The target is a DUF4164 domain-containing protein from Tistrella, and the sequence shown may be just one domain of it. The site is mostly helical, with methionines set among charged side chains, and extends into an adjoining loop.

Target sequence: MDTSSSHDQIAKKLQDVGAMLEMQARKLHDDGNEGGALSRDQQELHDAYRALKTRLEDGVRDLAAFDREVDRLEERVTAWMGQVETRPASRPSRS

The binder is a 119-residue nanobody, starting from this sequence: QVQLQESGGGLVQPGGSLRLSCAASGFTISDYAMYWVRQAPEKGLEWVSTILSSNGRTHYKDSVKGRFTVSRDNAKNTLYLQMNSLKPEDAAQYYCVRVSDDTFSTYYRGQGTQVTVSS

Predicted complex (target, then binder):
Amino acid sequence: MDTSSSHDQIAKKLQDVGAMLEMQARKLHDDGNEGGALSRDQQELHDAYRALKTRLEDGVRDLAAFDREVDRLEERVTAWMGQVETRPASRPSRS
Amino acid sequence: QVQLQESGGGLVQPGGSLRLSCAASGFTISDYAMYWVRQAPEKGLEWVSTILSSNGRTHYKDSVKGRFTVSRDNAKNTLYLQMNSLKPEDAAQYYCVRVSDDTFSTYYRGQGTQVTVSS
């Protein structure tokens, strides 16, 4: 809409991206034997998320550019989620 | 306490439709990004769909785009997955998921609901 909602909307979007990333991180740990260890791709995405979160908390002057950075991270996380989905769990379900 | 309960699964023929429901309690569903994931026998969890809290933007796995629609009804605190043109490869246990906010503490899901597509 306009500037009055831009910061809050961007912050909420970044929170959603973090939640997507965490959901996939839990899937890998829940299904596998890699307790605590993160894949290289996931670590890079976590680092990017934390950097954007810190910048938002410190104050952002160019909200439009920042919003585009958050959109790019959203796309990267969604693409990564697709890659993780295509790999079988490291330990087969035996229930 | 946060709880999620999936329902609406069943047996359907190829090309058929089902609508899955996920009743949420202990939190307001529109405040969180919500997800559908699925698991077929001998496979890992597979992401299916997301609906974001910020603006309601939706994302879908490529193989379900155009066939599945995620939505929510805030008055009922319920998430839905409308599944059309179902294929045998869609057969799985389906779960709705809420992930913790920026604390990374937990994620939540229910016991799931089974979708079976007979050949």

Numbering runs sequentially along each chain, and CDR1 to CDR3 are the nanobody's variable loops. All structures and outcomes here are computed predictions, not measurements.

Round 1 mutates binder Ala33 to Val in CDR1, which is predicted to help binding. Both side chains rest against target Asp16. Elsewhere, binder Trp47 and Leu52 gain contacts with target Gly82 and Met20, respectively, while binder Val37 leaves target Met23. The bulkier valine may settle its neighbours against the helices. It is carried forward.

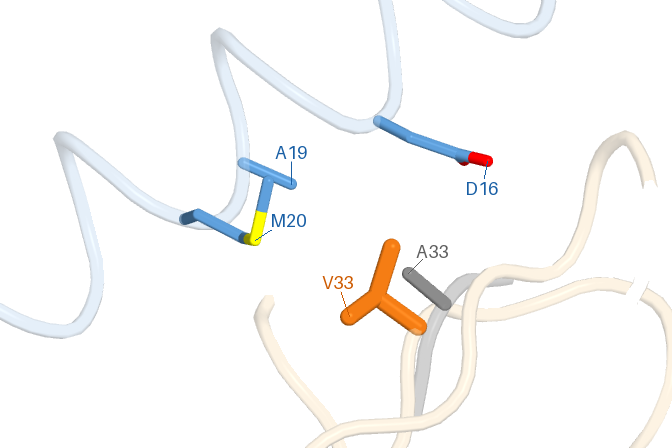
Binder Ala33 to Val, with the old side chain in gray, the new one in orange and target Asp16, Ala19 and Met20 in blue. Each close-up shows one of several predicted models, with close polar atoms joined by dashes; the text goes by what most predictions agree on, which may be fewer bonds.

Round 2 changes binder Ser53 to Phe in CDR2, and the prediction is a loss in affinity against the best design so far. Serine hydrogen-bonds to target Asp16 through both side chain and backbone. Phenylalanine instead lies against target Lys12, Gln15 and Asp16, and the broader contact apparently cannot replace those bonds.

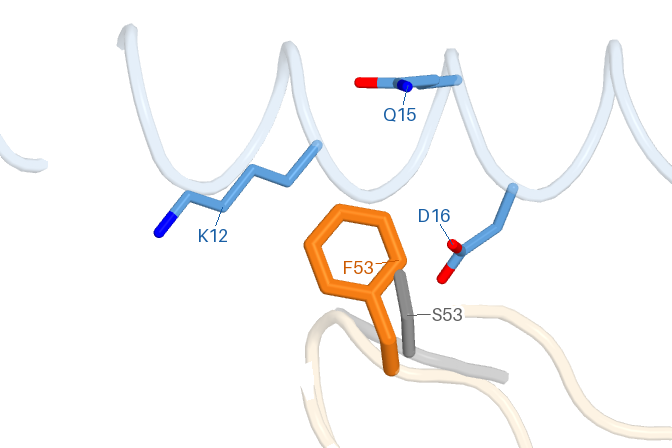
Binder Ser53 to Phe, with target Lys12, Gln15 and Asp16.

In round 3, binder Thr50 to Ala in CDR2, modelled binding deteriorates. Threonine sits against target Met20, which alanine hardly reaches. Binder Lys61 and Phe104 pick up contacts and Trp47 loses target Gly82, but the likely cost is the space left beside the methionine.

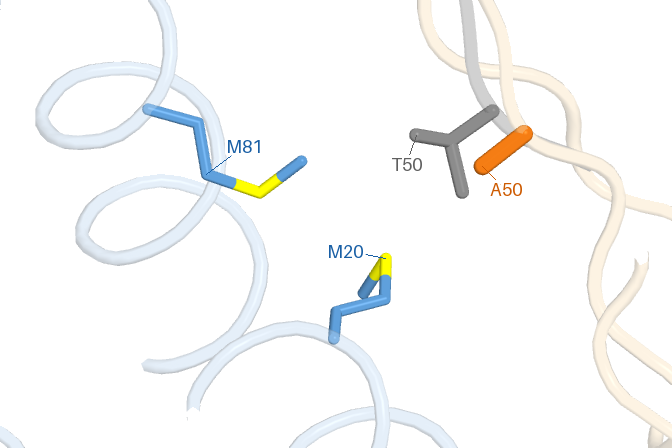
Binder Thr50 to Ala, with target Met20 and Met81.

Round 4 takes binder Arg57 to Gly in CDR2, and the predicted grip loosens sharply. Arginine forms salt bridges with target Asp71 and Glu74, whereas glycine makes no lasting contact. Pairing with these acids seems to far outweigh any repulsion from target Lys13 nearby, though glycine may also make the loop more flexible.

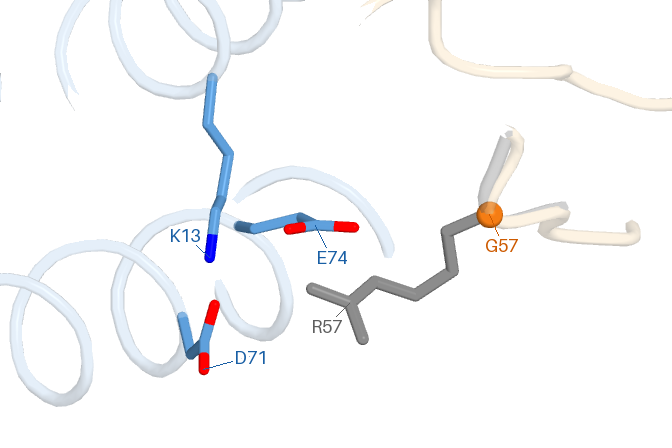
Binder Arg57 to Gly, with target Lys13, Asp71 and Glu74.

In round 5, the His59 to Tyr form of the binder is expected to grip far less tightly. This CDR2 histidine hydrogen-bonds to target Glu74 and lies against both it and Thr78. The variant cannot be placed reliably on the target, so there are no new contacts to explain the loss.

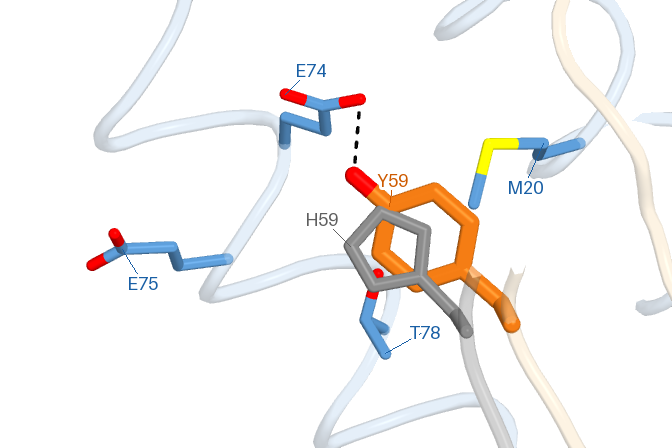
Binder His59 to Tyr, with target Met20, Glu74, Glu75 and Thr78.

Round 6 mutates binder Tyr107 to Glu in CDR3, which hinders predicted binding. Both residues contact target Met23, so the difference probably lies in their chemistry: an aromatic ring offers methionine a broad nonpolar face, while a carboxylate prefers water.

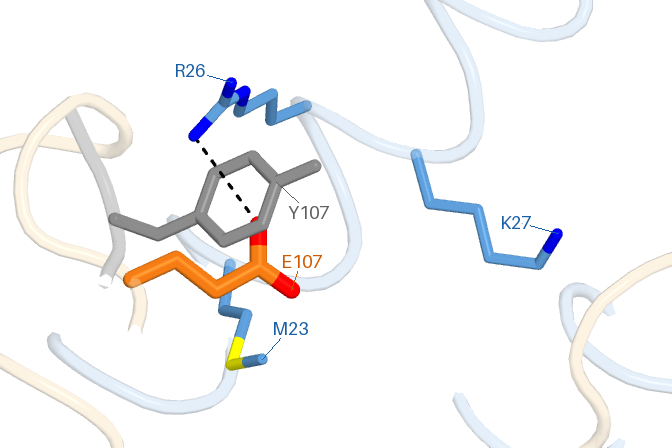
Binder Tyr107 to Glu, with target Met23, Arg26 and Lys27.

Round 7 combines binder Leu52 to Phe with Ser53 to Ile, for a large expected loss in affinity. Leucine spans target Asp16, Met20 and Glu74, and serine hydrogen-bonds to Asp16. The variant yields no dependable arrangement of the complex. Crowding in CDR2 and the missing hydroxyl are plausible causes, but the two mutations cannot be separated.

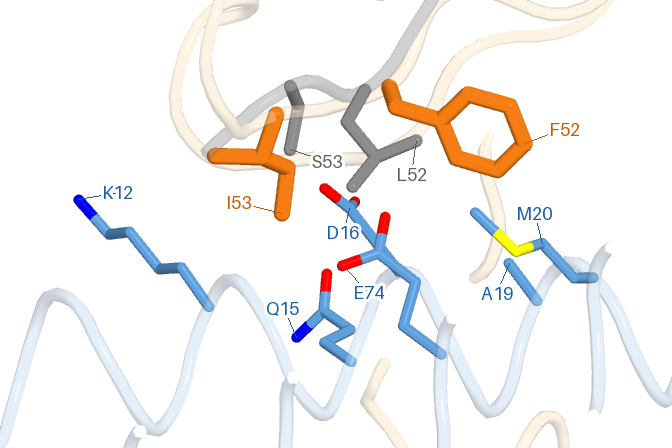
Binder Leu52 to Phe and Ser53 to Ile, with target residues including Asp16, Met20 and Glu74.

With binder Asn55 to Gln in round 8, computed binding worsens. Asparagine only grazes target Lys13, and glutamine is similarly peripheral at target Gln9. A backbone hydrogen bond even appears between binder Gly44 and target Arg87, so the contacts do not account for the result.

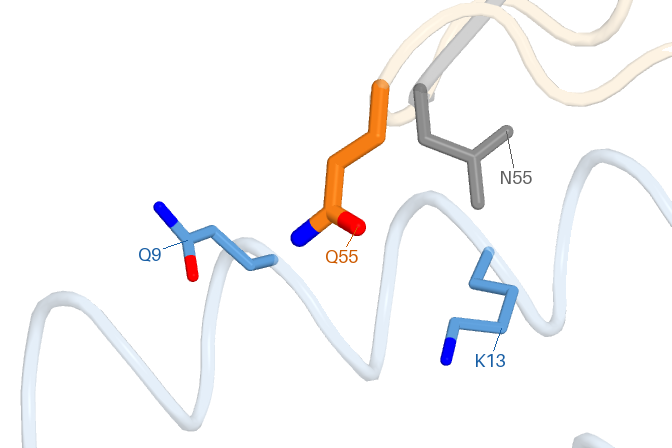
Binder Asn55 to Gln, with target Gln9 and Lys13.

Round 9 changes binder Leu52 to Gln, and the modelled grip loosens. Glutamine still meets target Asp16 and Met20 but no longer Glu74. Binder Ser54 also loses its hydrogen bonds to Asp16 and its contact with target Lys13, suggesting that leucine's nonpolar shape helps hold the loop in position.

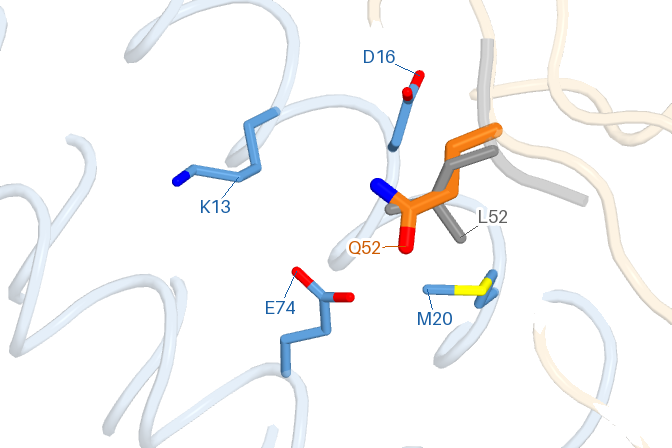
Binder Leu52 to Gln, with target Lys13, Asp16, Met20 and Glu74.

In round 10, the Thr50 to Val form of the binder is predicted to grip more tightly. Valine keeps the contact with target Met20 and replaces a hydroxyl with a methyl, which probably suits methionine better at nearly the same size. Binder Trp47 trades its contact with target Gly82 for a hydrogen bond to the Met81 backbone, and binder Phe104 loses its backbone bond to target Arg26. Val50 joins Val33 in the best design so far.

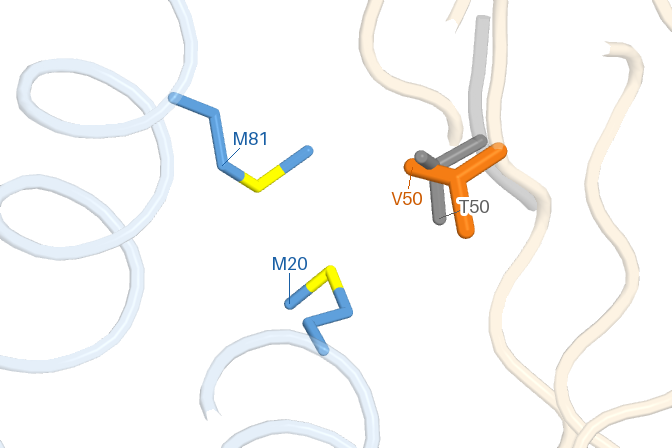
Binder Thr50 to Val, with target Met20 and Met81.

Round 11 pairs binder Val99 to Asn with Thr103 to Asp in CDR3, and together they help predicted binding. Valine touches target Ala19 and Met23, while asparagine stays against Ala19 and hydrogen-bonds to its backbone. Position 103 goes from no stable contact to brushing target Glu22. Binder Tyr35 also gains a bond to the Ala19 backbone, binder Leu45 meets target Lys27, and binder Trp47 returns to target Gly82, giving up its Met81 bond. The new hydrogen bonds may explain the gain, although neither mutation is tested alone. Both are carried forward.

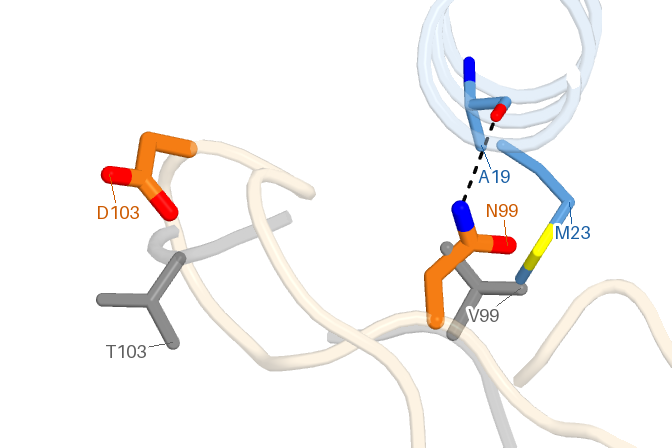
Binder Val99 to Asn and Thr103 to Asp, with target Ala19 and Met23.

Round 12 makes binder Ser53 to His and Arg57 to Gln, and the prediction is a steep loss in affinity. Histidine keeps a side-chain hydrogen bond to target Asp16, but lacks serine's backbone bond there and the bond serine now makes to target Lys12. Glutamine scarcely reaches target Glu74, and the salt bridges to it and Asp71 vanish. Binder Asp31 and Leu52 lose contacts as well. Both mutations may contribute.

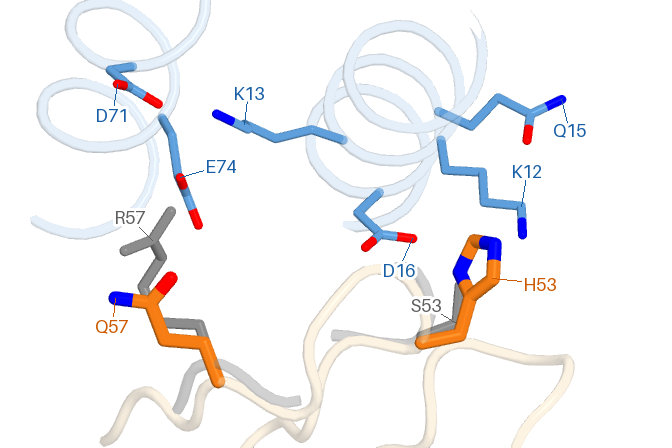
Binder Ser53 to His and Arg57 to Gln, with target residues including Lys12, Asp16, Asp71 and Glu74.

Round 13 tries binder His59 to Tyr on the updated design, and modelled binding deteriorates greatly. Like histidine, tyrosine hydrogen-bonds to target Glu74 and rests against Glu74 and Thr78. Binder Leu45 loses target Lys27 and binder Arg57 is no longer near target Lys13, but these shifts hardly explain so large a drop. The bigger ring may fit poorly.

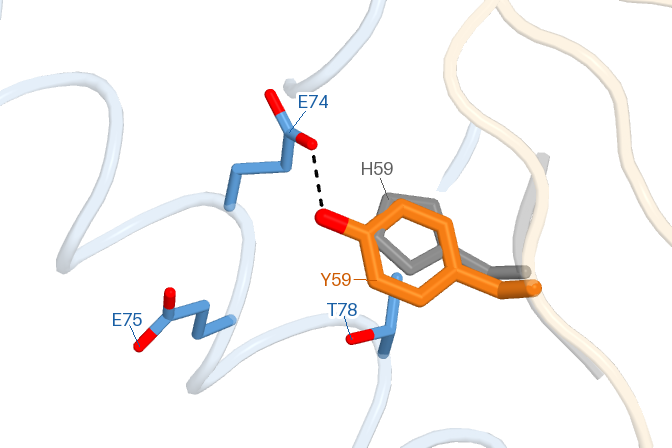
Binder His59 to Tyr, with target Glu74, Glu75 and Thr78.

With binder Val50 to Tyr in round 14, the computed grip loosens markedly. Valine sits against target Met20, whereas tyrosine meets Met23 and the nanobody docks differently. The ring is probably too large for a space that alanine underfills.

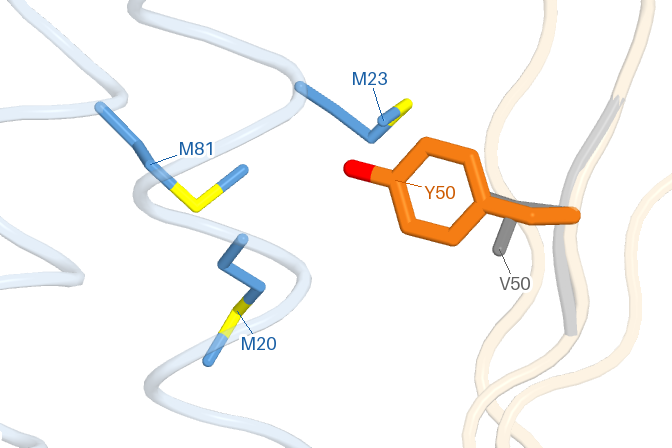
Binder Val50 to Tyr, with the old binder laid onto the new pose, beside target Met20, Met23 and Met81.

In round 15, the Ser53 to Val form of the binder is predicted to hold the target much less tightly. The backbone hydrogen bond to target Asp16 survives, but the side-chain bonds to target Lys12 and Asp16 do not. Binder Leu45 and Phe104 also part from target Lys27 and Gln15, respectively. Together with the other replacements here, this points to a need for a small side chain that can hydrogen-bond.

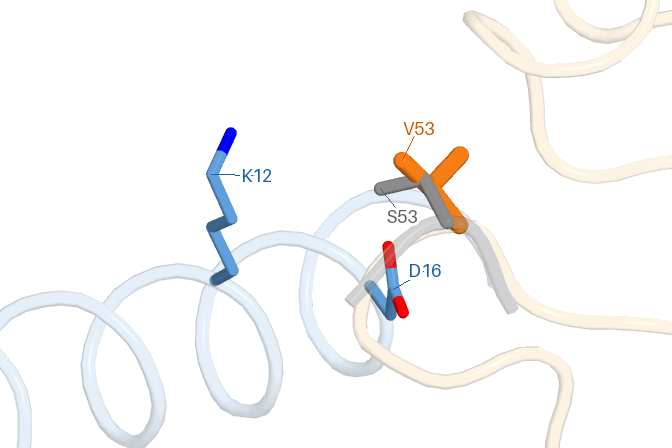
Binder Ser53 to Val, with target Lys12 and Asp16.

Round 16 mutates binder Asp103 to Asn, which is predicted to be binding-neutral. Either residue only skims target Glu22, so the charge here appears unimportant. The best design so far keeps Asp103.

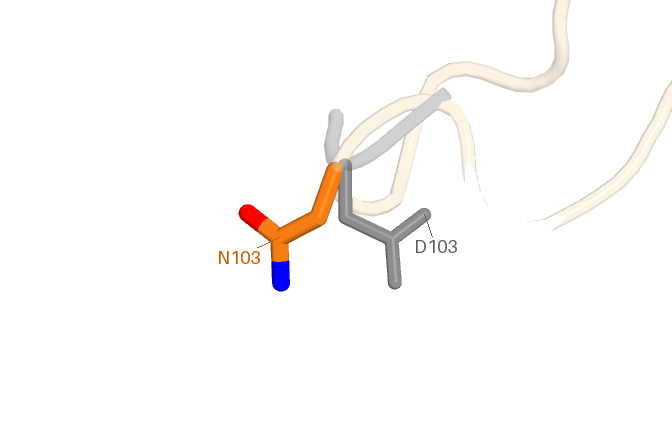
Binder Asp103 to Asn, with no target residue close enough to be drawn.

Round 17 changes binder Val97 to Ala in CDR3, with no real difference in expected affinity. Contact with target Met23 becomes marginal, and binder Leu45 loses its packing against target Lys27. Binder Tyr35 and Tyr107 also cover Met23, which may make the valine dispensable. The mutation is not carried forward.

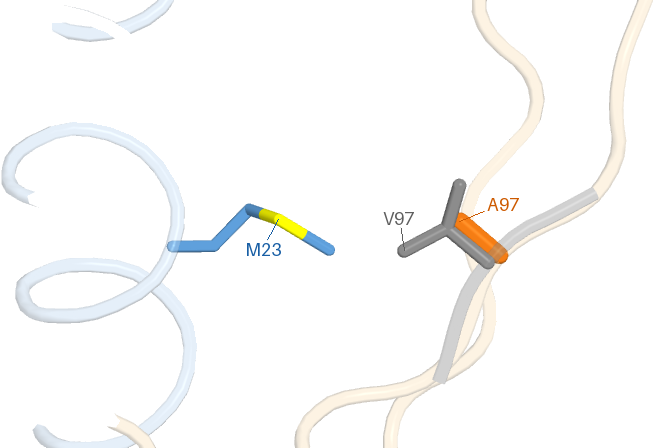
Binder Val97 to Ala, with target Met23.

The best design overall comes from round 11 and carries Ala33 to Val, Thr50 to Val, Val99 to Asn and Thr103 to Asp. It is predicted to bind far better than the start, and its interface is modelled with confidence.

Final sequence: QVQLQESGGGLVQPGGSLRLSCAASGFTISDYVMYWVRQAPEKGLEWVSVILSSNGRTHYKDSVKGRFTVSRDNAKNTLYLQMNSLKPEDAAQYYCVRNSDDDFSTYYRGQGTQVTVSS

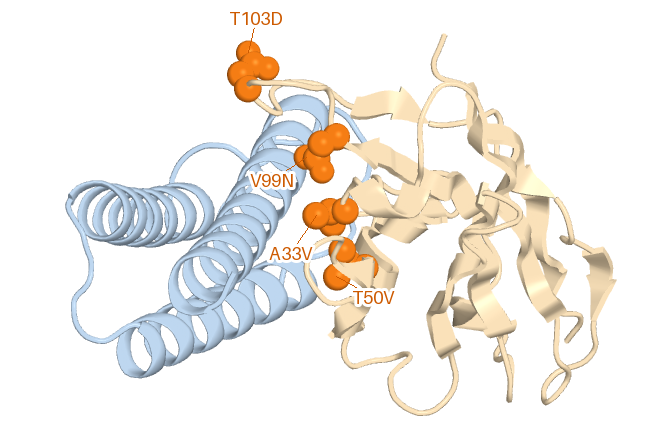
The whole final complex, with the target in pale blue, the binder in pale orange and side chains that differ from the start as orange spheres.

Against this target, the predictions favor a CDR2 that matches the acidic residues closely. Binder Ser53 and Ser54 offer small hydrogen-bonding groups to target Asp16, binder Arg57 brings a positive charge to target Asp71 and Glu74, and binder His59 sets a compact polar ring against target Glu74 and Thr78. Beside these, they favor medium-sized aliphatic side chains: binder Val50 and Leu52 on target Met20, and binder Val33 next to target Asp16.

Outside CDR2, the favored design covers target Met23 with the aromatic rings of binder Tyr35 and Tyr107. It also bonds to the backbone of target Ala19 through binder Tyr35 and Asn99, although the separate worth of Asn99 is untested. Binder positions 97 and 103 tolerate the modest changes tried.

On the binder, the predictions disfavor bulky or nonpolar replacements for Ser53, removing the charge at 57, tyrosine at 50 or 59, alanine at 50, glutamine at 52 or 55, and glutamate at 107.